Researcher: The target is a bacterial cupin fold metalloprotein, WbuC: MLRIDNQIVEKLYLEAKHSPRKRSHYLLHKSHQDKVQRLLIGFVRGSFVEPHCHELPHQWESFFILEGNLKLTILDENNNIKSTEIIGLGTSIFAVEIQPNEIHSLECLSERALLLEIKEGPFDPSFAKKLI

The starting design is a 92-residue minibinder: SPAARARAALLRKLFAVLAEARAAAKTGADYEKYKRQIEPLLSEYDENYGGFTQADRKEIVVKFMQIEEALLKALPDPEDREGLLNLIADLM

In silico complex, binder last:
């Protein structure tokens, strides 16, 4: 049994603090061939995940916010904002599921934030995330 | 053109470091060394993303995926994995 405890989470935030992208990933799956892929993402304030989408019809992504707050922005093909929401601690939105081709960005608003991402594998390298 | 030659030079440098990192991952080597070599090359790739062909982008992702596979096999406990996986996850 793997325990995801404060030691793991603090290491994740430390790595995020020293990353140019201000985030760090902790993979729970053992292979890109795994059918269920899960990872933790630790963010620090100002981390910005650029507008992107996933193109295949099964490439949904569930985001569960375990700590902190993120700004989620949904965009159209012309880079116009469709919606903006603050999700996570102290909000009514604890989780979201991003649909295939749904263009989105994330920004860390709190000092730090912890997100559990769940997605369907196997990963196909021909269809990595599409930047806008 | 100068831009096309610069992109080709970047790919050569990046693929060489990724091949070395993949070989090292199979033996459980020091990943901080490779992270420091890869980060500036990946930043240059990101700054010029639109100039690369779809085939170039796919090949980069395939090579990073091969490193991810090697790291996950060599370090099966998630607690033992290094910050290089952070760079790989951002490409997927």
């Amino acid at each position: 049994m793997l325990r995801i405890d404060n030691q793991i989470v603090e290491k994740l935030y430390l790595e995020a603090k020293h990353s140019p992208r201000k985030r760090s990933h902790y993979l729970l799956h053992k292979s890109h061939q795994d059918k269920v892929q899960r990872l933790l993402i630790g963010f620090v304030r100002g981390s910005f995940v650029e507008p992107h989408c996933h193109e295949l019809p099964h490439q949904w992504e569930s985001f569960f916010i375990l700590e902190g707050n993120l700004k989620l922005t949904i965009l159209d093909e012309n880079n116009n904002i469709k919606s903006t929401e603050i999700i996570g601690l102290g909000t009514s939105i604890f989780a979201v599921e991003i649909q295939p081709n749904e263009i989105h960005s994330l920004e860390c608003l709190s000092e730090r934030a912890l997100l559990l991402e769940i997605k369907e594998g196997p990963f196909d390298p021909s269809f990595a995330k599409k930047l806008i | 053109s100068p831009a096309a030659r610069a992109r080709a030079a970047l790919l050569r440098k990046l693929f060489a470091v990724l091949a070395e990192a993949r070989a090292a991952a199979k033996t459980g080597a020091d990943y901080e060394k490779y992270k420091r070599q890869i980060e500036p090359l990946l930043s240059e790739y990101d700054e010029n993303y639109g100039g690369f062909t779809q085939a170039d982008r796919k090949e980069i992702v395939v090579k990073f995926m091969q490193i991810e596979e090697a790291l996950l096999k060599a370090l099966p406990d998630p607690e033992d994995r290094e910050g290089l996986l952070n760079l790989i996850a951002d490409l997927m």

How does it sit?

Modeller: Every structure and binding outcome here is computed rather than measured. On binder helix 2, D46 forms a salt bridge with target R21, and Y49 rests against target L131. On helix 3, V61 and M65 cover target loop residues F123 and P125. On helix 4, N86 hydrogen-bonds to H25 in a target strand, while D90 pairs with target R21 and R23.

Researcher: Binder L85, on helix 4, only grazes target L27. After L85R, is the binder predicted to bind more or less avidly?

Modeller: More avidly, it seems. The pose shifts, and arginine lies against target L27 and K30, hydrogen-bonding to the backbone of H29 and K30. Its reach and donor groups probably help. Binder N86 also gains a hydrogen bond to the target's L27 backbone. This becomes the working design.

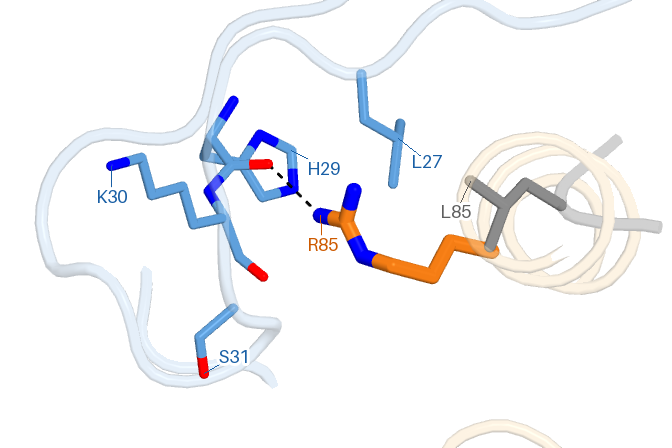
L85R beside target L27, H29 and K30, with the old side chain gray, the new one orange and target residues blue. Here and below, any dashes link polar atoms that lie close in one sampled model; the description keeps to bonds found in a majority of the models.

Researcher: Binder D90 has those salt bridges to target R21 and R23. How does binding shift, if at all, with D90P?

Modeller: Predicted binding doesn't shift, so D90 stays. Proline loses both bridges but still touches target H25 and keeps a backbone hydrogen bond to K129, suggesting the bridges add little here.

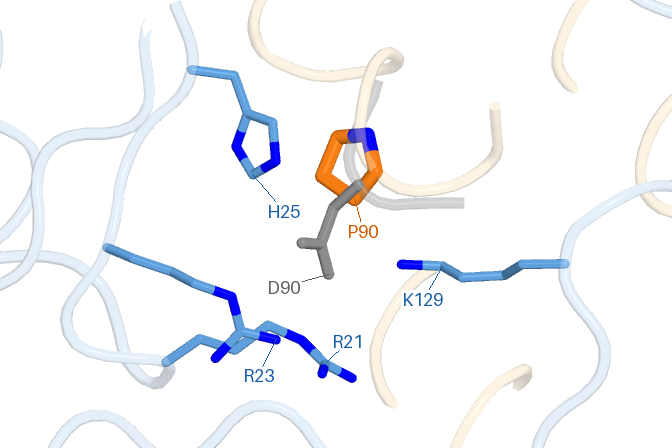
D90P with target R21, R23, H25 and K129.

Researcher: On helix 2, E39 brushes target P20. Were the binder to carry E39R, how would it fare?

Modeller: Likely worse than the working design, by prediction. Arginine finds no stable partner, and binder N86 loses its bond to target L27. A positive charge may be unwelcome near target R21.

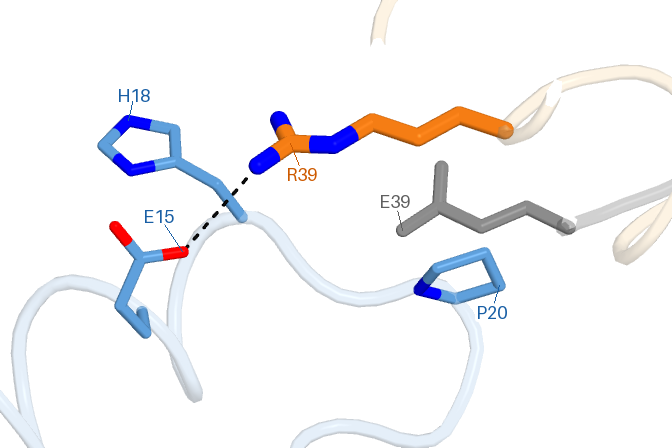
E39R with target E15, H18 and P20.

Researcher: Binder Y49 contacts target K130 and L131, K58 on helix 3 bonds to target S126, and R85 holds the target's H29 and K30 backbone. Do Y49S, K58H and R85H together improve complementarity?

Modeller: No, predicted binding worsens. Serine trades tyrosine's contacts for a hydrogen bond to target E50, and both histidines touch the target without the old hydrogen bonds. Any of these losses could be responsible.

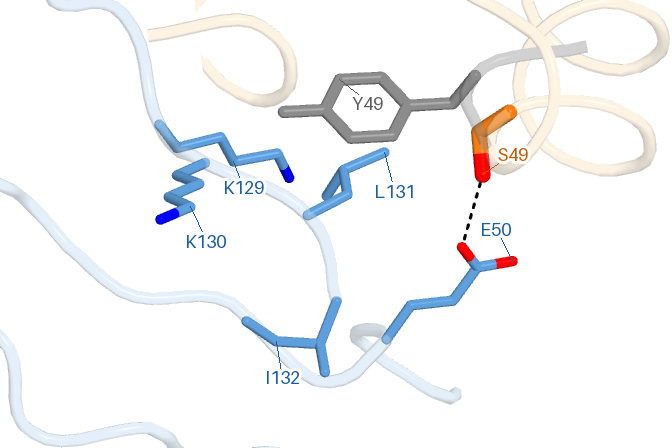
Y49S with target E50, K130 and L131.

Researcher: Binder P40, on helix 2, has no lasting contact. V61 covers target F123, P125 and A128, and the binder's terminal M92 meets target H32 and F123. Your verdict on P40A, V61A and M92Q: tighter, looser or the same?

Modeller: The same, as computed, so none is kept. A40 remains unengaged and A61 makes only faint contact, while Q92 hydrogen-bonds to target K119 and, backbone to backbone, K129. Gains and losses may cancel.

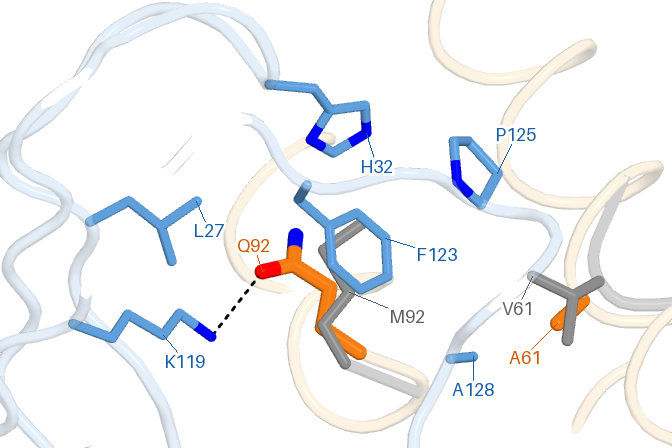
M92Q and V61A with target H32, K119, F123, P125 and A128.

Researcher: Binder N86 hydrogen-bonds to the backbone of target H25 and L27. If N86L were made, would binding suffer?

Modeller: Yes, predicted binding would suffer greatly. No reliable pose emerges, so the new contacts are unknown, but leucine's inability to make those bonds is a plausible cause.

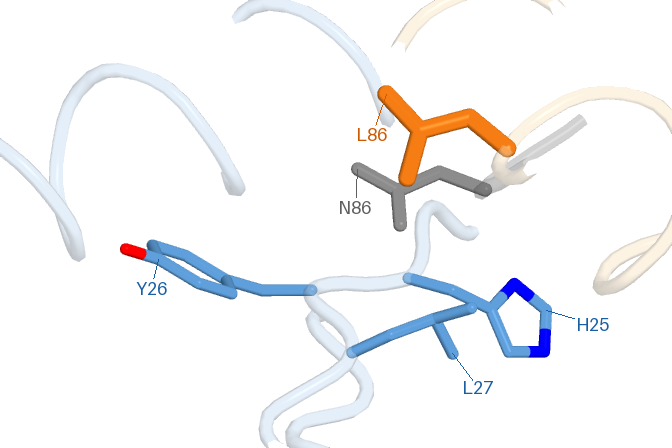
N86L with target H25, Y26 and L27.

Researcher: Binder Y49 contacts target K130 and L131, M65 meets target H32, F123 and P125, and R85 grips target L27, H29 and K30. After Y49I, M65F and R85E, does it bind more or less avidly?

Modeller: Less avidly, the predictions suggest. I49 touches only target L131, F65 keeps methionine's partners, and E85 disengages. The lost hydrogen bonds at 49 and 85 may explain it, though this trial cannot separate the substitutions.

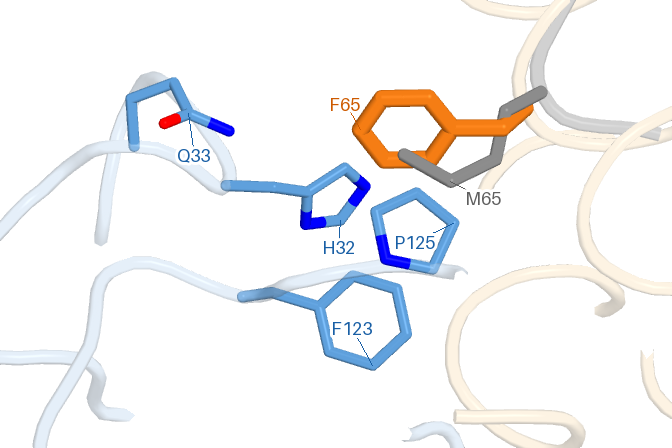
M65F with target H32, Q33, F123 and P125.

Researcher: Binder K35, on helix 2, pairs with target E15. L91, on helix 4, skims target A128 and K129, and M92 meets target H32 and F123. How does binding shift with K35H, L91W and M92H?

Modeller: It shifts downward in the model. H35 loses the salt bridge, while W91 and H92 add no contacts. That bridge also vanishes in trials with unchanged outcomes, so the cause is unclear.

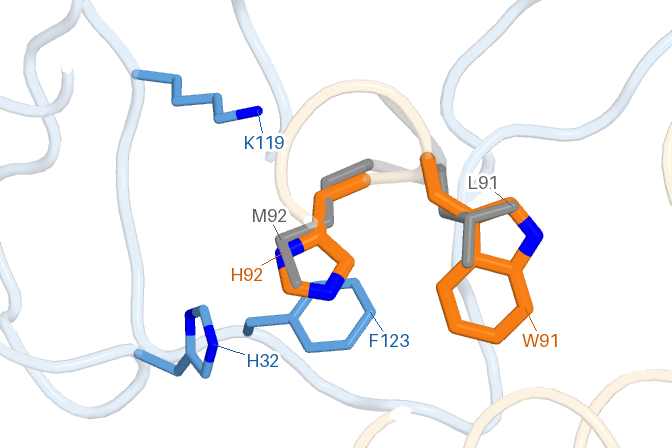
M92H and L91W with target H32, K119 and F123.

Researcher: Back to binder E39, with its light touch on target P20. How would E39K fare against the working design?

Modeller: It is expected to fare worse. Like arginine, lysine finds no lasting contact, and binder N86 again loses its bond to target L27. Both results suggest that reversing this charge is unfavorable.

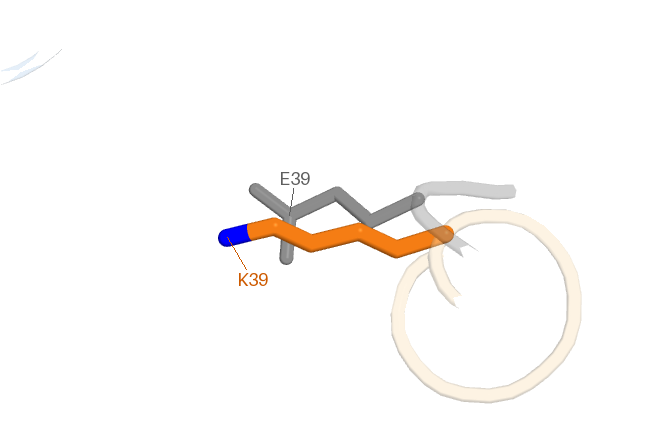
E39K, with the old binder laid onto the new pose and no target residue close enough to draw.

Researcher: Binder M65 lies against target H32, F123 and P125. Does M65F alone improve complementarity?

Modeller: Yes, predicted binding improves greatly, and F65 joins the working design. Its partners are the same, but a rigid aromatic ring probably fits these three rings better than flexible methionine does. Binder Q54 also gains contacts with target K130 and L131. The earlier loss with F65 therefore points to Y49I, R85E or both.

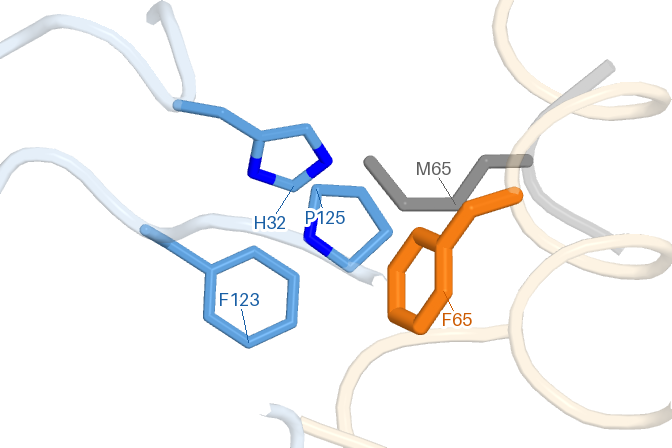
M65F with target H32, F123 and P125.

Researcher: On binder helix 2, S43 grazes target P20 and Y49 now lies against target E50 and L131. On helix 4, E82 touches target Y26. With S43D, Y49K and E82Q, is binding tighter, looser or the same?

Modeller: Tighter, by prediction, and all three are carried forward. D43 forms a salt bridge with target R21, K49 forms one with target E50 while still touching L131, and Q82 adds a hydrogen bond to the target's L27 backbone. Each could help, but none is isolated.

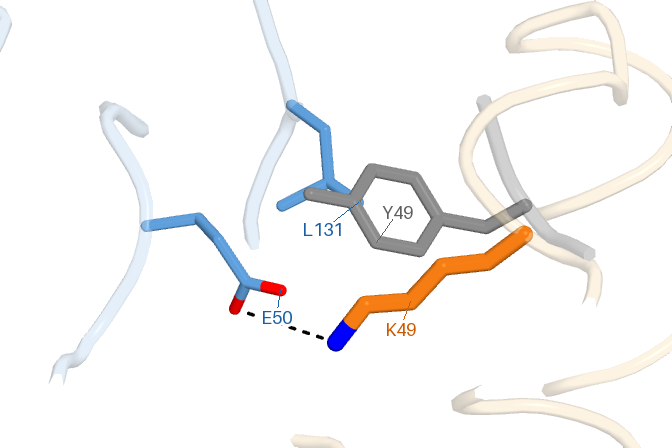
Y49K with target E50 and L131.

Researcher: Binder Q82 now rests on target Y26 and bonds to L27. Would binding suffer with Q82Y?

Modeller: Yes, severely, as modelled. Tyrosine makes no stable contact. Its bulky ring probably cannot take the amide's place beside the strand.

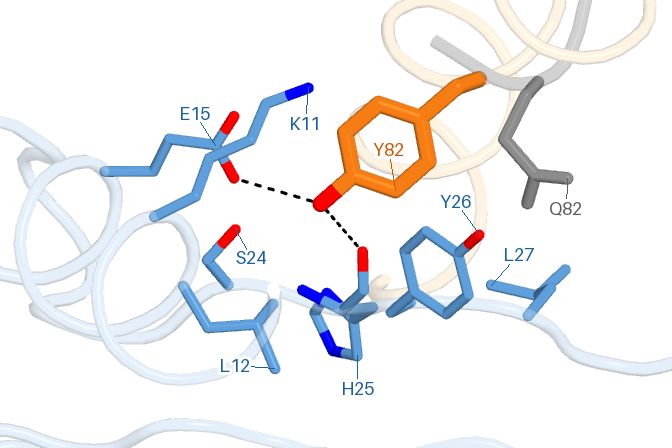
Q82Y with target K11, E15, Y26 and L27.

Researcher: Binder Q54, on helix 3, touches target K130 and bonds to the backbone of K129 and L131. After Q54Y, does it bind more or less avidly?

Modeller: Apparently neither; predicted binding looks unchanged, and Q54 stays. Tyrosine still touches target K130 and hydrogen-bonds to E55, perhaps offsetting the lost backbone bonds.

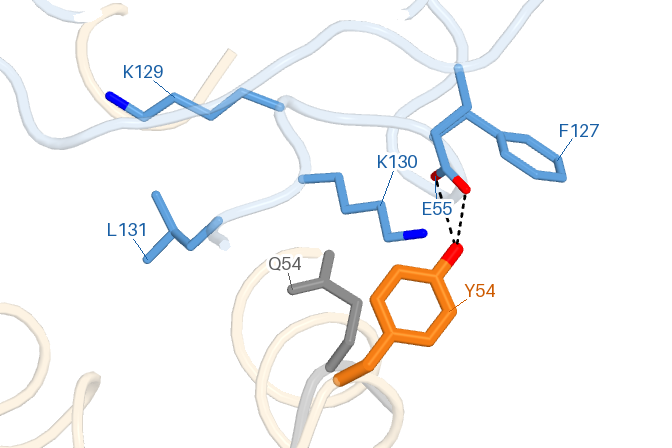
Q54Y with target E55, K129, K130 and L131.

Researcher: Binder K49 pairs with target E50, N86 bonds to target L27, and D90 engages target R23, H25 and K129. Could you tell me how binding shifts with K49I, N86I and D90Q?

Modeller: Sharply downward, in the prediction. The isoleucines touch the target but lose the salt bridge and backbone bond, and Q90 bonds only to target R21. Given N86L, position 86 is a likely contributor, though the others may matter too.

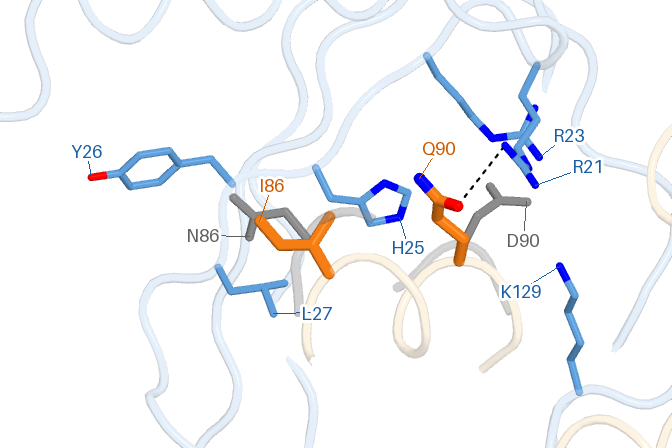
D90Q and N86I with target R21, R23, H25, L27 and K129.

Researcher: Return to binder Q82, against target Y26 and L27. Were the binder to carry Q82I, how would it fare?

Modeller: Far worse than the working design, as computed. The pose moves, and isoleucine meets target K11, E15 and Y26. That packing apparently cannot replace the amide's bond to the strand.

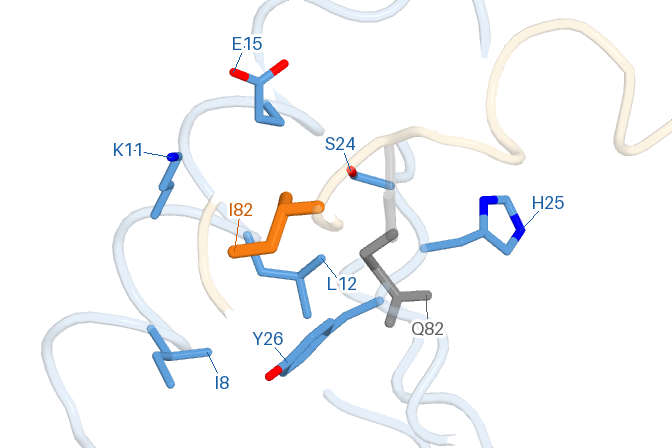
Q82I with target K11, E15 and Y26, the old binder laid onto the new pose.

Researcher: Binder N86 sits against target H25 and Y26 while bonding to L27. Does N86S improve complementarity?

Modeller: No, predicted binding worsens greatly. Serine only skims target H25 and L27, and binder R85 and A89 lose contact with that leucine. Serine is polar, but probably too short.

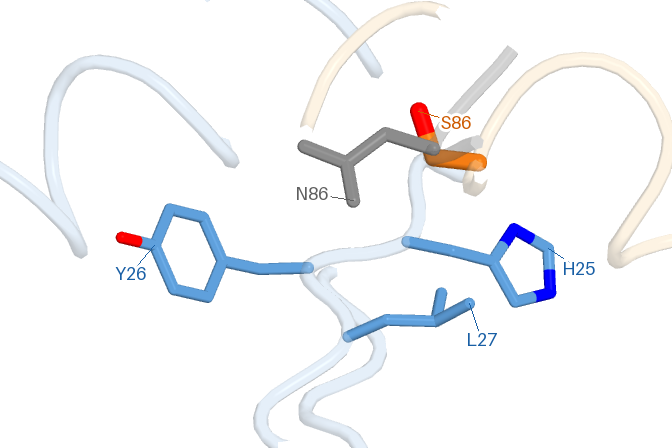
N86S with target H25, Y26 and L27.

Researcher: Binder R57, on helix 3, leans on target L131. Your verdict on R57M: tighter, looser or the same?

Modeller: The same, as modelled, so R57 stays. Methionine keeps that contact, which suggests it needs no charge.

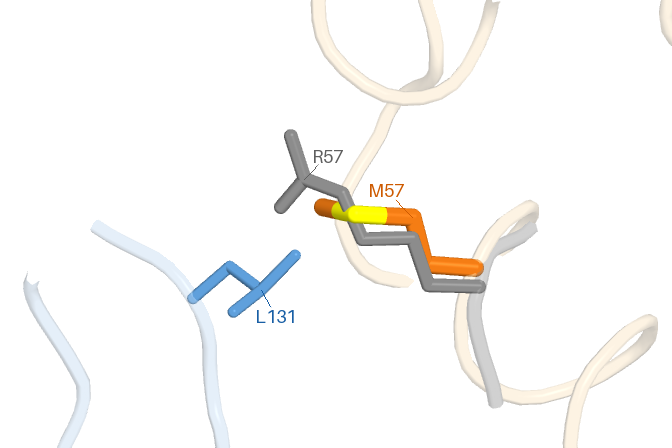
R57M with target L131.

Researcher: Take binder N86 again, with its contacts to target H25, Y26 and L27. If N86T were made, would binding suffer?

Modeller: Yes, a large loss is predicted. Threonine touches target H25 and L27 without the backbone bond. Its hydroxyl seemingly lacks the reach and geometry of asparagine's amide.

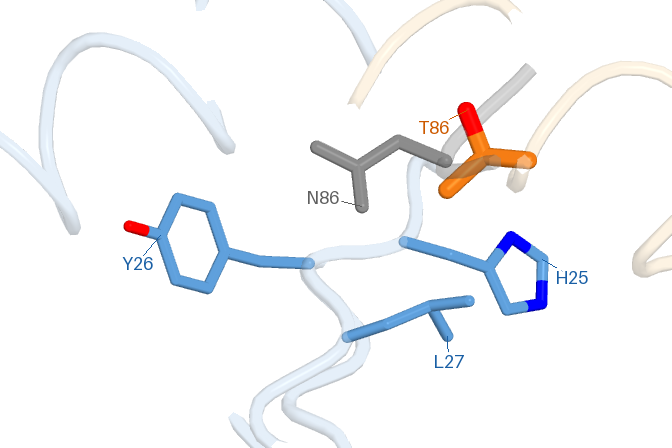
N86T with target H25, Y26 and L27.

Researcher: Which design comes out best overall?

Modeller: The one carrying S43D, Y49K, M65F, E82Q and L85R: SPAARARAALLRKLFAVLAEARAAAKTGADYEKYKRQIEPLLDEYDENKGGFTQADRKEIVVKFFQIEEALLKALPDPEDRQGLRNLIADLM

It is predicted to bind far better than the start, with a confidently modelled interface.

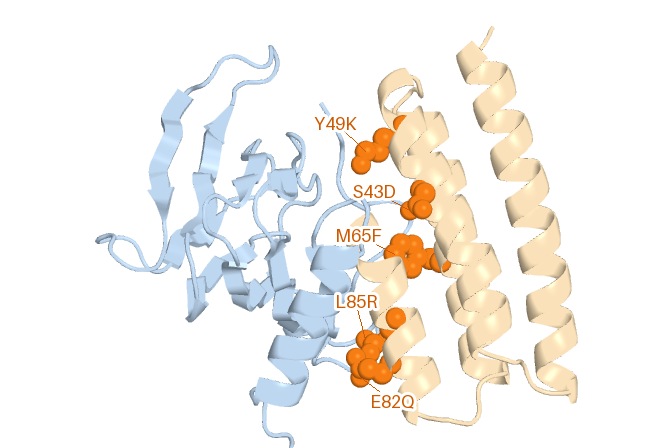
The final complex, with the target pale blue, the binder pale orange and side chains that differ from the start as orange spheres.

Researcher: So what does this target want from a binder?

Modeller: The predictions favor helix 4 side chains that hydrogen-bond to the target's backbone from L27 to K30: glutamine at 82, asparagine at 86 and arginine at 85. They also strongly favor phenylalanine at binder position 65, against target H32, F123 and P125. Aspartate at 43 and lysine at 49 complement target R21 and E50, though their benefit is seen only together with Q82. Binder positions 54, 57 and 90 look more tolerant.

The predictions argue against a positive charge at binder position 39, tyrosine or isoleucine at 82, and hydrophobic or short hydroxyl side chains at 86. Beside that target strand, they favor keeping both amides.